# A nanobody against an HTH DNA-binding domain-containing protein

The starting design is a nanobody that sits on a helix-turn-helix (HTH) DNA-binding domain-containing protein, mainly through CDR2 and CDR3. All structures and binding effects described here are computed, and none has been measured.

Target, possibly one domain of the protein: MTNNNADNFYIERAKWLDYVHARRDFTHAEFRVAYFIVSKINPTDDCMWYSVKRIAKETPASLATVEKTIAKLDACRLILIGKRKIGRQTLDTYAFRMPLDAEDQAFKAEKKKRKKTGGRKRRVSKSEIRRVSKNET

Starting nanobody: QVKLEESGGGLVQAGRSLRLSCAASEHLSSFNFMGWFRQAPGKERESVAVISRNEYVISYADSVKGRFTISRDNAKKTLYLQMNSLKPEDTAVYYCAASRSSGKRFDSWGQGTQVTVSS

The predicted pose of the binder on its target:
């Protein structure tokens, strides 16, 4: 079977956007920043490297909001932040990433616990963390 | 199905270095991403380092930045993890993984190699 990476790329990007859109812990501005970042990723490079300043210029978000959003996406395991040298400069690169199943399950479990406790934040204990399933199927 | 086989694990004193290797059964260009993951006893598997096919994305977990280096050798079909300044907290089974998709869904995994760092 021949490689159709471009088609898979757009399907995966759409799944990523749906996932981020469904999360209630991103503000409208943060989602527009997330959208902009992945909209600039193409299947050939599989990342983008716009400066934070340029991202802020292209979105309704302040520089501080862009920086916070990028850190938040990274903490949620939704982007990979790398570095690439271009000429004499080292630039941050951004690629989109879906969380591992265990990471996603931990997020969903924490969300359910917050709803049950009326929104009170609770630390996740080791006994509440789900084991990552190996992909043997 | 691709085979990924890790080697280079073992017991090492804190502060020392170790190099992990992952031999692939096909050319590394077949994967959009490859990476190293680890799982300590009683913990969830976590990403350690990821590298894209074109190497434009090279990403590290915060806990290993500046100490670990991911690299690859296409001619040898081998992915490497150079682990310097090892700490007891780095003790885990280390897995090589690969993804054919841009969504970074890692669907090919090695069996793992144990790294134990003694104080």
């Amino acid at each position: 079977m021949t490689n159709n990476n471009a088609d898979n790329f757009y399907i995966e990007r759409a799944k990523w956007l749906d996932y981020v859109h469904a999360r209630r812990d991103f503000t409208h501005a943060e989602f527009r920043v997330a959208y902009f970042i992945v909209s600039k990723i193409n299947p050939t490079d599989d990342c983008m490297w716009y400066s934070v300043k340029r991202i802020a210029k292209e979105t309704p978000a302040s520089l501080a909001t862009v920086e916070k959003t990028i850190a938040k996406l990274d903490a949620c395991r939704l982007i990979l932040i790398g570095k690439r040298k271009i000429g004499r400069q080292t630039l941050d690169t951004y690629a989109f990433r879906m969380p591992l199943d265990a990471e996603d399950q931990a997020f969903k479990a924490e969300k359910k616990k917050r709803k049950k406790t009326g929104g009170r934040k609770r630390r996740v204990s080791k006994s509440e963390i789900r084991r990552v399933s190996k992909n043997e199927t | 199905q691709v085979k990924l086989e890790e080697s280079g694990g073992g017991l090492v004193q804190a502060g020392r270095s170790l190099r992990l290797s992952c031999a692939a059964s096909e050319h590394l260009s077949s994967f959009n991403f490859m990476g190293w993951f680890r799982q300590a006893p009683g913990k969830e598997r976590e990403s350690v380092a990821v590298i894209s096919r074109n190497e434009y994305v090279i990403s590290y977990a915060d806990s290993v930045k500046g100490r670990f280096t991911i690299s690859r050798d296409n001619a040898k079909k081998t992915l490497y993890l150079q682990m310097n300044s090892l700490k007891p907290e780095d003790t885990a089974v280390y897995y090589c993984a690969a993804s054919r998709s841009s969504g970074k869904r890692f669907d090919s995994w090695g069996q793992g190699t144990q790294v134990t760092v003694s104080s």

Residues are numbered sequentially along each chain, not by an antibody scheme. CDR2 lies against the target's loop at Thr44 to Cys47 and the strands bearing Leu80 and Ala95. CDR3 reaches the target's helical Phe9 and Glu12 and the stretch from Phe96 to Met98. Mutations are always in the binder, and each variant is compared with the reference, the best design up to that point.

## The CDR3 tip

S101G+G103E is predicted to be deleterious. In the reference, binder Ser101 touches target Glu12, and binder Gly103 makes a backbone hydrogen bond with target Met98. The variant has no reliable pose. A glutamate near Glu12 could be repelled, but the two mutations cannot be separated.

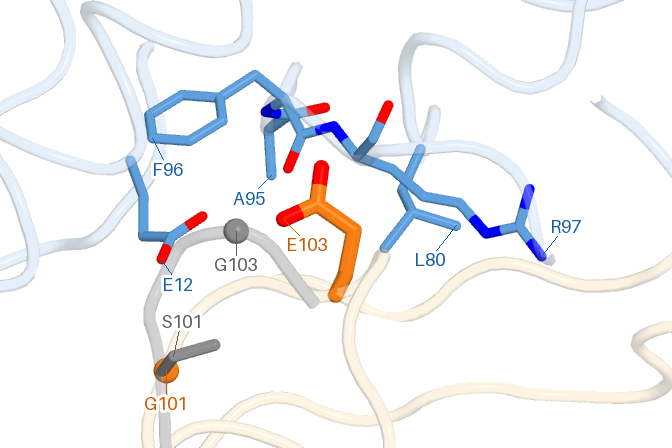
S101G+G103E laid onto the earlier pose near target Glu12 and Phe96, with old side chains gray, new ones orange and target residues blue. Throughout, dashed lines are the polar contacts of just the one model drawn; only those that persist from model to model count as bonds in the text.

S101D+S102R also ranks lower and cannot be placed with confidence. Binder Ser102 rests against target Phe9 and hydrogen-bonds to Asp46. Arginine might suit that acid, but the accompanying aspartate replaces a serine that touches another acid, target Glu12.

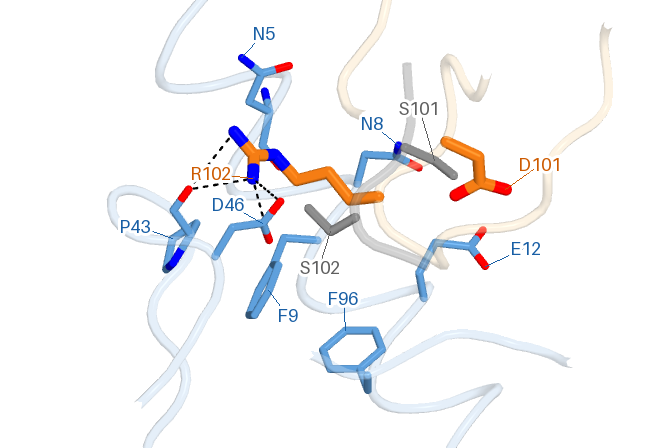
S101D+S102R near target Phe9, Glu12 and Asp46.

## CDR2 and the neighboring loop

With S59L, predicted affinity decreases. Binder Ser59 touches target Leu80 and hydrogen-bonds to the backbone of Ile81. A leucine side chain cannot make that bond, a plausible cause, though the variant's pose is uncertain.

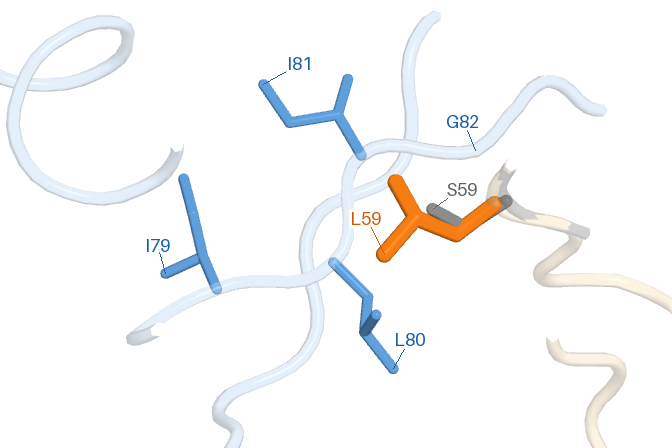
S59L laid onto the earlier pose beside target Leu80 and Ile81.

Y56R+V57L ranks higher and becomes the reference. Binder Arg56 gives up tyrosine's hydrogen bonds to target Arg84 and Thr93 and forms a salt bridge with Asp45, while sitting close to the like charge of Arg84. Binder Leu57 keeps valine's contacts with target Cys47, Leu80 and Ala95 and also reaches Tyr94. The pose shifts, and binder Ile58 gains a backbone hydrogen bond with target Lys83. This comparison alone cannot credit either mutation.

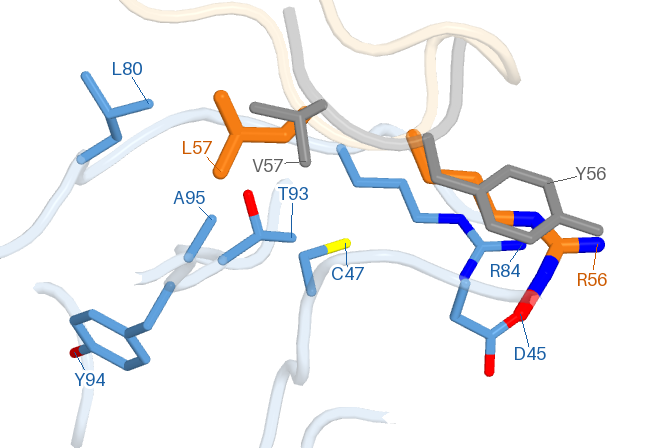
Y56R+V57L among target Asp45, Leu80, Arg84 and Tyr94.

Predicted binding is much weaker with L57F+S59K, which yields no dependable pose. Phenylalanine may be too bulky for the site binder Leu57 fills, and lysine removes the serine hydroxyl near target Ile81. Either could be responsible.

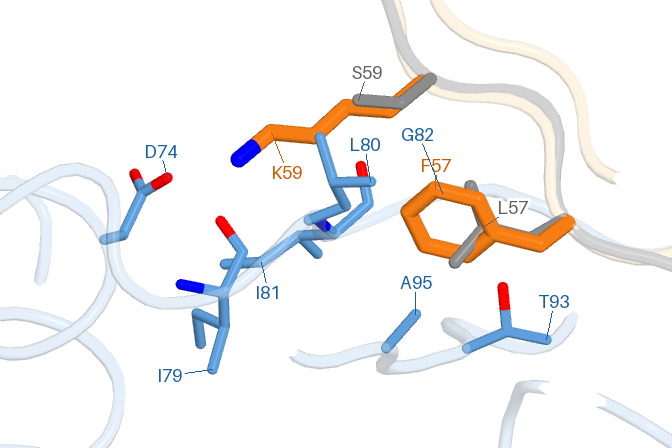
L57F+S59K laid onto the earlier pose near target Leu80, Ile81 and Ala95.

S102N, back in CDR3, is predicted to be strongly deleterious. Binder Ser102 now touches target Phe9 and Phe96 and bonds to Asp46. Asparagine can also donate hydrogen bonds, and without a trustworthy pose the size of the loss is unexplained.

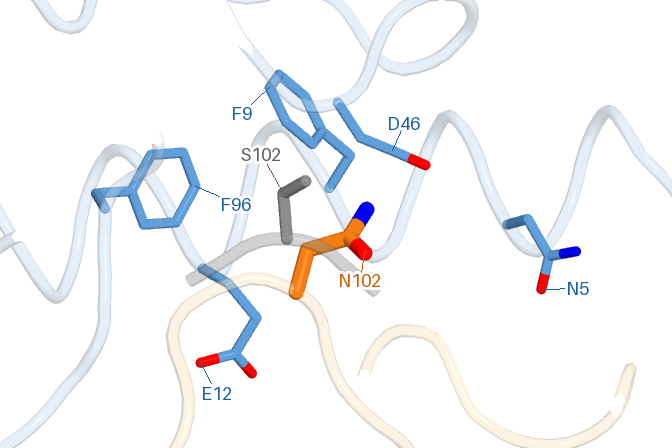
S102N near target Phe9, Asp46 and Phe96.

R56Y+L57I ranks far lower, and its placement is uncertain. It removes the salt bridge to target Asp45 and puts a side chain that branches nearer the backbone into the site by target Cys47 and Leu80.

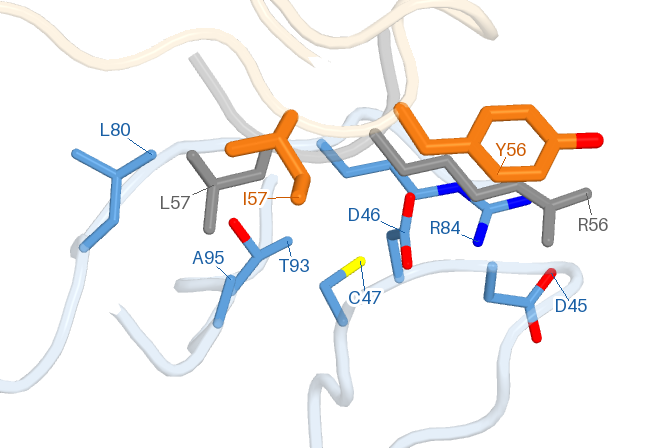
R56Y+L57I near target Asp45, Cys47, Leu80 and Arg84.

With N54D+R56A, the modelled interaction gets much weaker and no clear pose emerges. Binder Asn54 hydrogen-bonds to the backbone of target Thr44 and Asp45. The variant puts a negative charge beside this acidic loop while removing the positive Arg56, so repulsion is a reasonable guess.

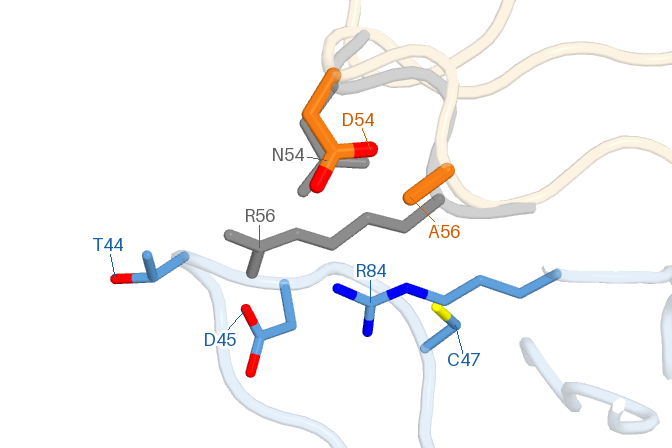
N54D+R56A laid onto the earlier pose beside target Thr44, Asp45 and Arg84.

R56Y alone greatly increases predicted affinity and is carried forward. Binder Tyr56 lies against target Asp45, Trp49 and Arg84, hydrogen-bonds to Arg84, and bonds through its backbone to Thr93. A neutral ring probably suits this mixed-charge site better than arginine does, even at the cost of a salt bridge.

This reference differs from the start only by V57L, so leucine accounts for the gain so far. It also differs from R56Y+L57I only at position 57, which pins that loss on isoleucine.

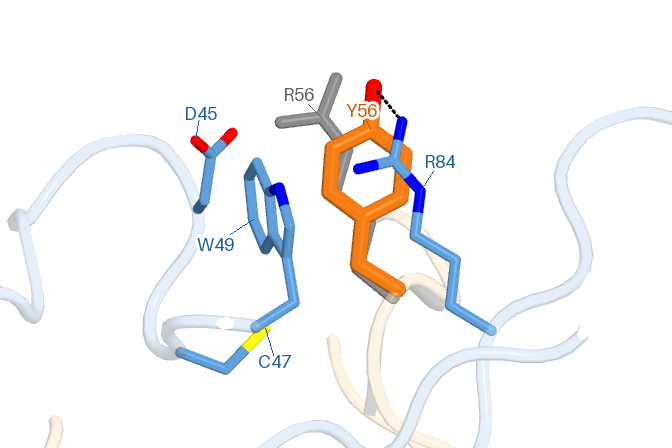
R56Y among target Asp45, Trp49 and Arg84.

## Where CDR2 and CDR3 meet the target's strands and helix

I58F+G103D is predicted to be highly deleterious. Both original residues bind through their backbones, binder Ile58 to target Lys83 and binder Gly103 to target Phe96 and Met98. The new side chains may disturb those pairings, but the pose is too uncertain to tell.

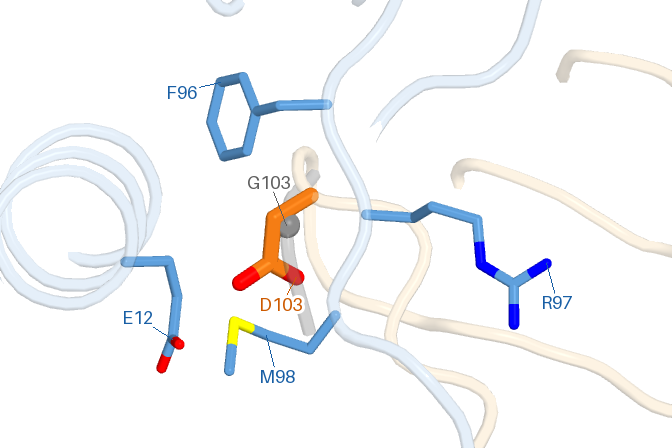
G103D, from I58F+G103D, laid onto the earlier pose near target Glu12, Phe96 and Met98.

S102W+K104A strengthens predicted binding and gives the next reference. Binder Trp102 keeps serine's contacts with target Phe9, Phe96 and Asp46 and spreads onto Pro43 and the asparagine-rich N-terminal segment. It adds hydrogen bonds to the backbone of Pro43 and, through its own backbone, to Glu12. Binder Lys104 touched Glu12, whereas Ala104 only grazes the target. The pose shifts, bringing binder Arg53 against target Pro43 and Asp46. The large ring is the likelier source of the gain, although neither mutation is tested alone.

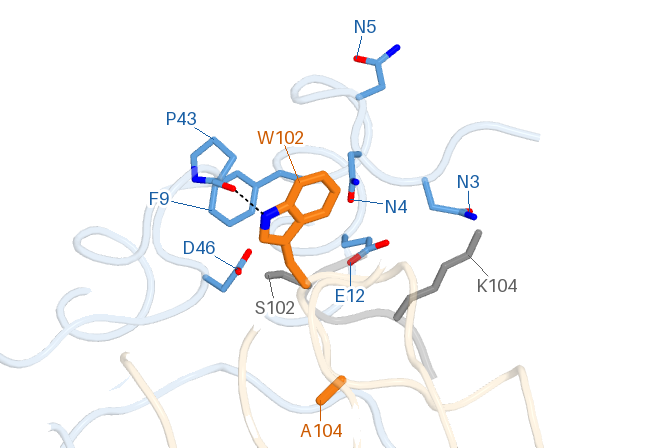
S102W+K104A near target Asn4, Phe9, Glu12, Pro43 and Asp46.

L57Y+R100K ranks far lower, with no reliable pose. Binder Leu57 is now surrounded by target Cys47, Leu80, Gly82 and Thr93 to Ala95, while binder Arg100 touches only target Asn3. Crowding by the ring would fit the earlier phenylalanine result, but both aromatics come with a second mutation.

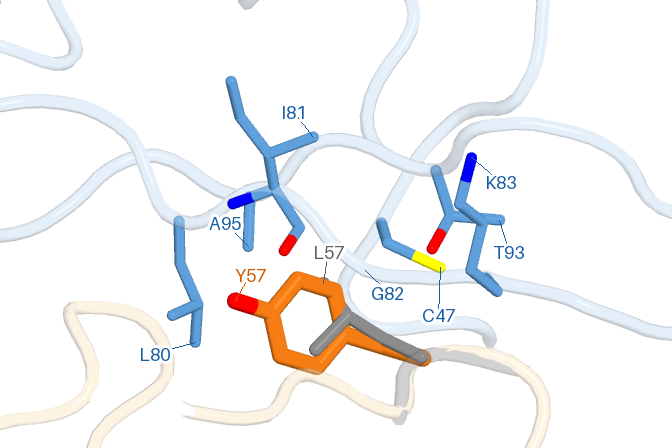
L57Y, from L57Y+R100K, laid onto the earlier pose among target Cys47, Leu80, Gly82 and Ala95.

W102F is predicted to be neutral, so tryptophan stays. Binder Phe102 loses the hydrogen bonds to target Pro43 and Asp46 but still covers Asn4, Asn5, Asn8, Phe9 and Pro43. This suggests that a broad aromatic face matters more than those bonds.

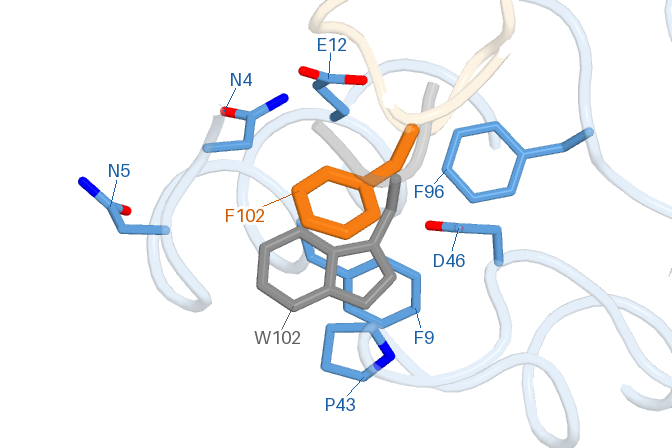
W102F near target Asn4, Asn5, Phe9 and Pro43.

With W102L, predicted affinity decreases. Binder Leu102 still touches target Phe9, Pro43 and Asp46, but it loses the N-terminal asparagines, and the shifted pose lacks the backbone bonds to Glu12. Hydrophobicity alone seems insufficient here.

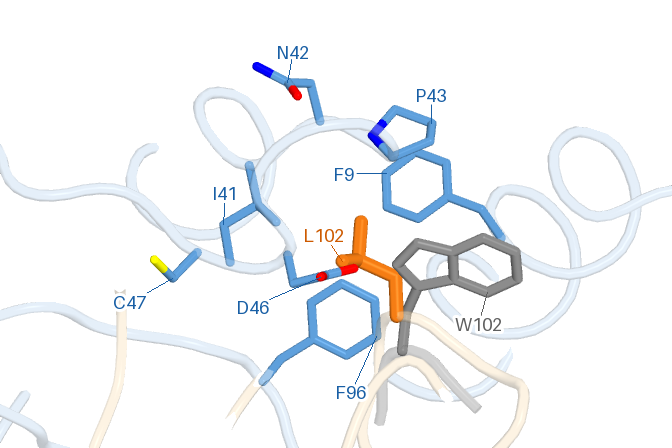
W102L near target Phe9, Ile41, Pro43 and Asp46.

## CDR1 and the adjoining interface

S30G leaves predicted binding about the same and is not kept. Binder Ser30 makes a backbone hydrogen bond to target Asn4, while glycine has no lasting contact. That peripheral bond appears to contribute little.

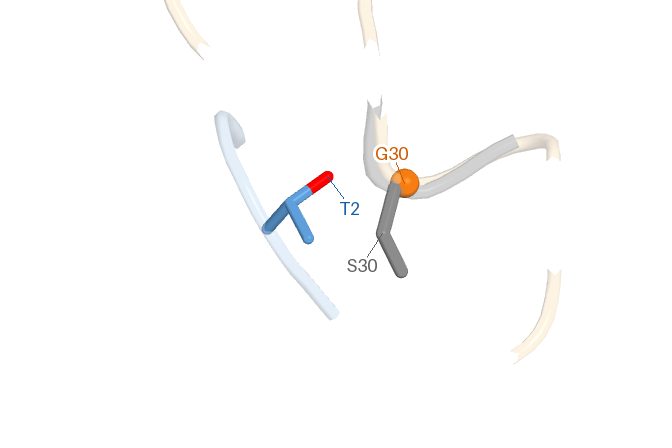
S30G near target Thr2, with the old binder laid onto the new pose.

The modelled interaction is much weaker for N32G+G103F. Binder Gly32 loses asparagine's hydrogen bond to target Asp46. Binder Phe103 touches target Glu12, Trp16, Phe96 and Met98 but lacks glycine's backbone bonds to Glu12 and Met98, and binder Arg53 loses its hold on the target loop. The added packing apparently cannot offset these losses, though neither mutation can be singled out.

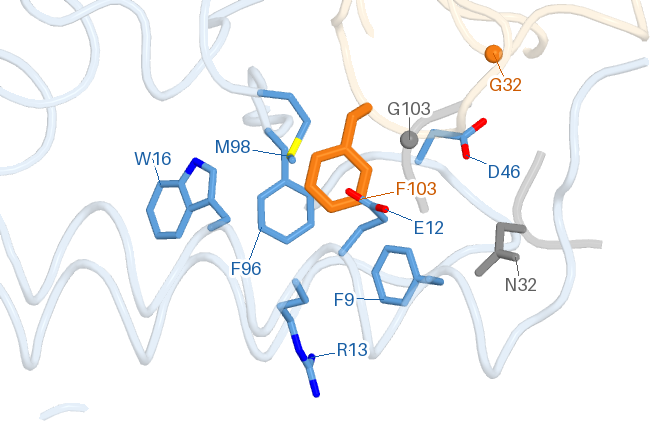
N32G+G103F near target Glu12, Trp16, Asp46 and Met98.

L57V+W102A ranks lower. Binder Val57 retains only target Cys47 and Leu80, and binder Ala102 is left with Phe9 and a backbone bond to Asn8 as the pose shifts. Both smaller side chains cover less of the target, in line with earlier results at these positions.

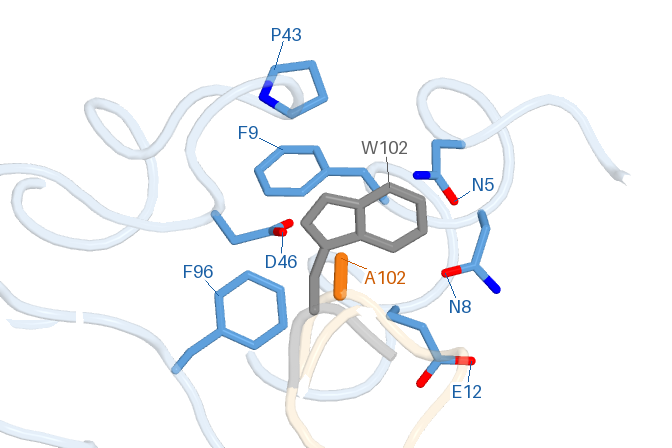
W102A, from L57V+W102A, near target Asn8, Phe9 and Pro43.

Y56F+R100Y is predicted to be neutral, and the reference stands. Binder Phe56 loses the hydrogen bond to target Arg84 but keeps the ring contacts and the backbone bond to Thr93. Binder Tyr100 leaves target Asn3 and only brushes Met1. Unless the two effects cancel, both the hydroxyl and Arg100 are dispensable.

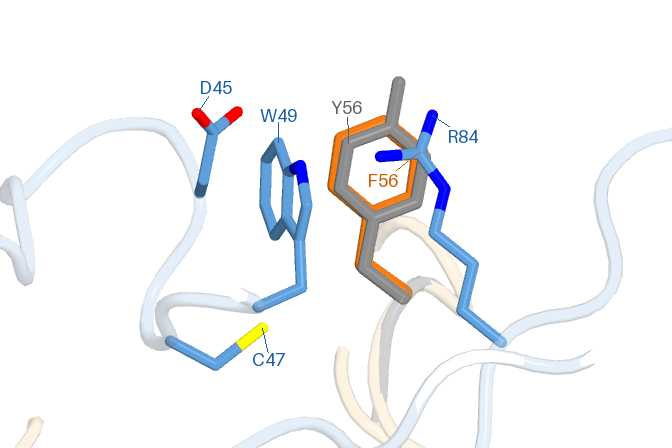
Y56F, from Y56F+R100Y, among target Asp45, Trp49 and Arg84.

## The complete interface

The best design carries V57L+S102W+K104A. It ranks far higher than the start, and its interface is predicted with confidence.

Final nanobody: QVKLEESGGGLVQAGRSLRLSCAASEHLSSFNFMGWFRQAPGKERESVAVISRNEYLISYADSVKGRFTISRDNAKKTLYLQMNSLKPEDTAVYYCAASRSWGARFDSWGQGTQVTVSS

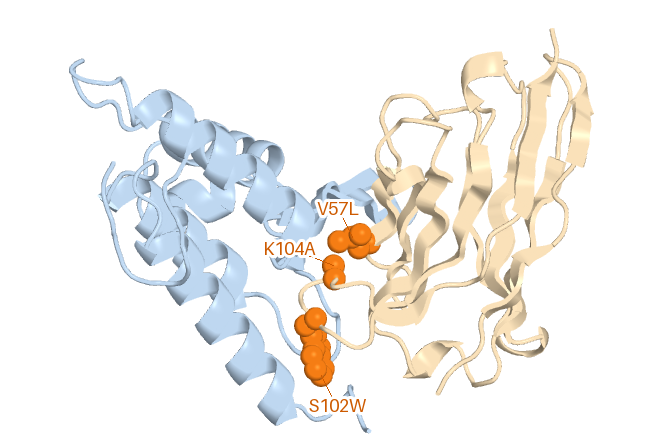
The final complex, with the target pale blue, the binder pale orange and side chains that differ from the start as orange spheres.

The predictions favor three main side-chain anchors on the binder. Position 56 suits an aromatic ring against target Asp45, Trp49 and Arg84. Position 57 prefers leucine, over valine or isoleucine, in the hydrophobic site by target Cys47, Leu80 and Ala95. Position 102 suits tryptophan or phenylalanine between target Phe9, Pro43 and the N-terminal asparagines.

Around these anchors, the predictions favor keeping binder Ser59 for its bond to target Ile81, the backbone pairing of binder Ile58 with target Lys83, and binder Asn32 and Arg53 beside target Asp46. They disfavor arginine at 56, leucine at 59, and asparagine or leucine at 102. With less certainty, since the evidence comes from paired mutations, they argue against aromatics at 57, replacing Gly103, and adding acidic side chains near target Glu12 or Asp45.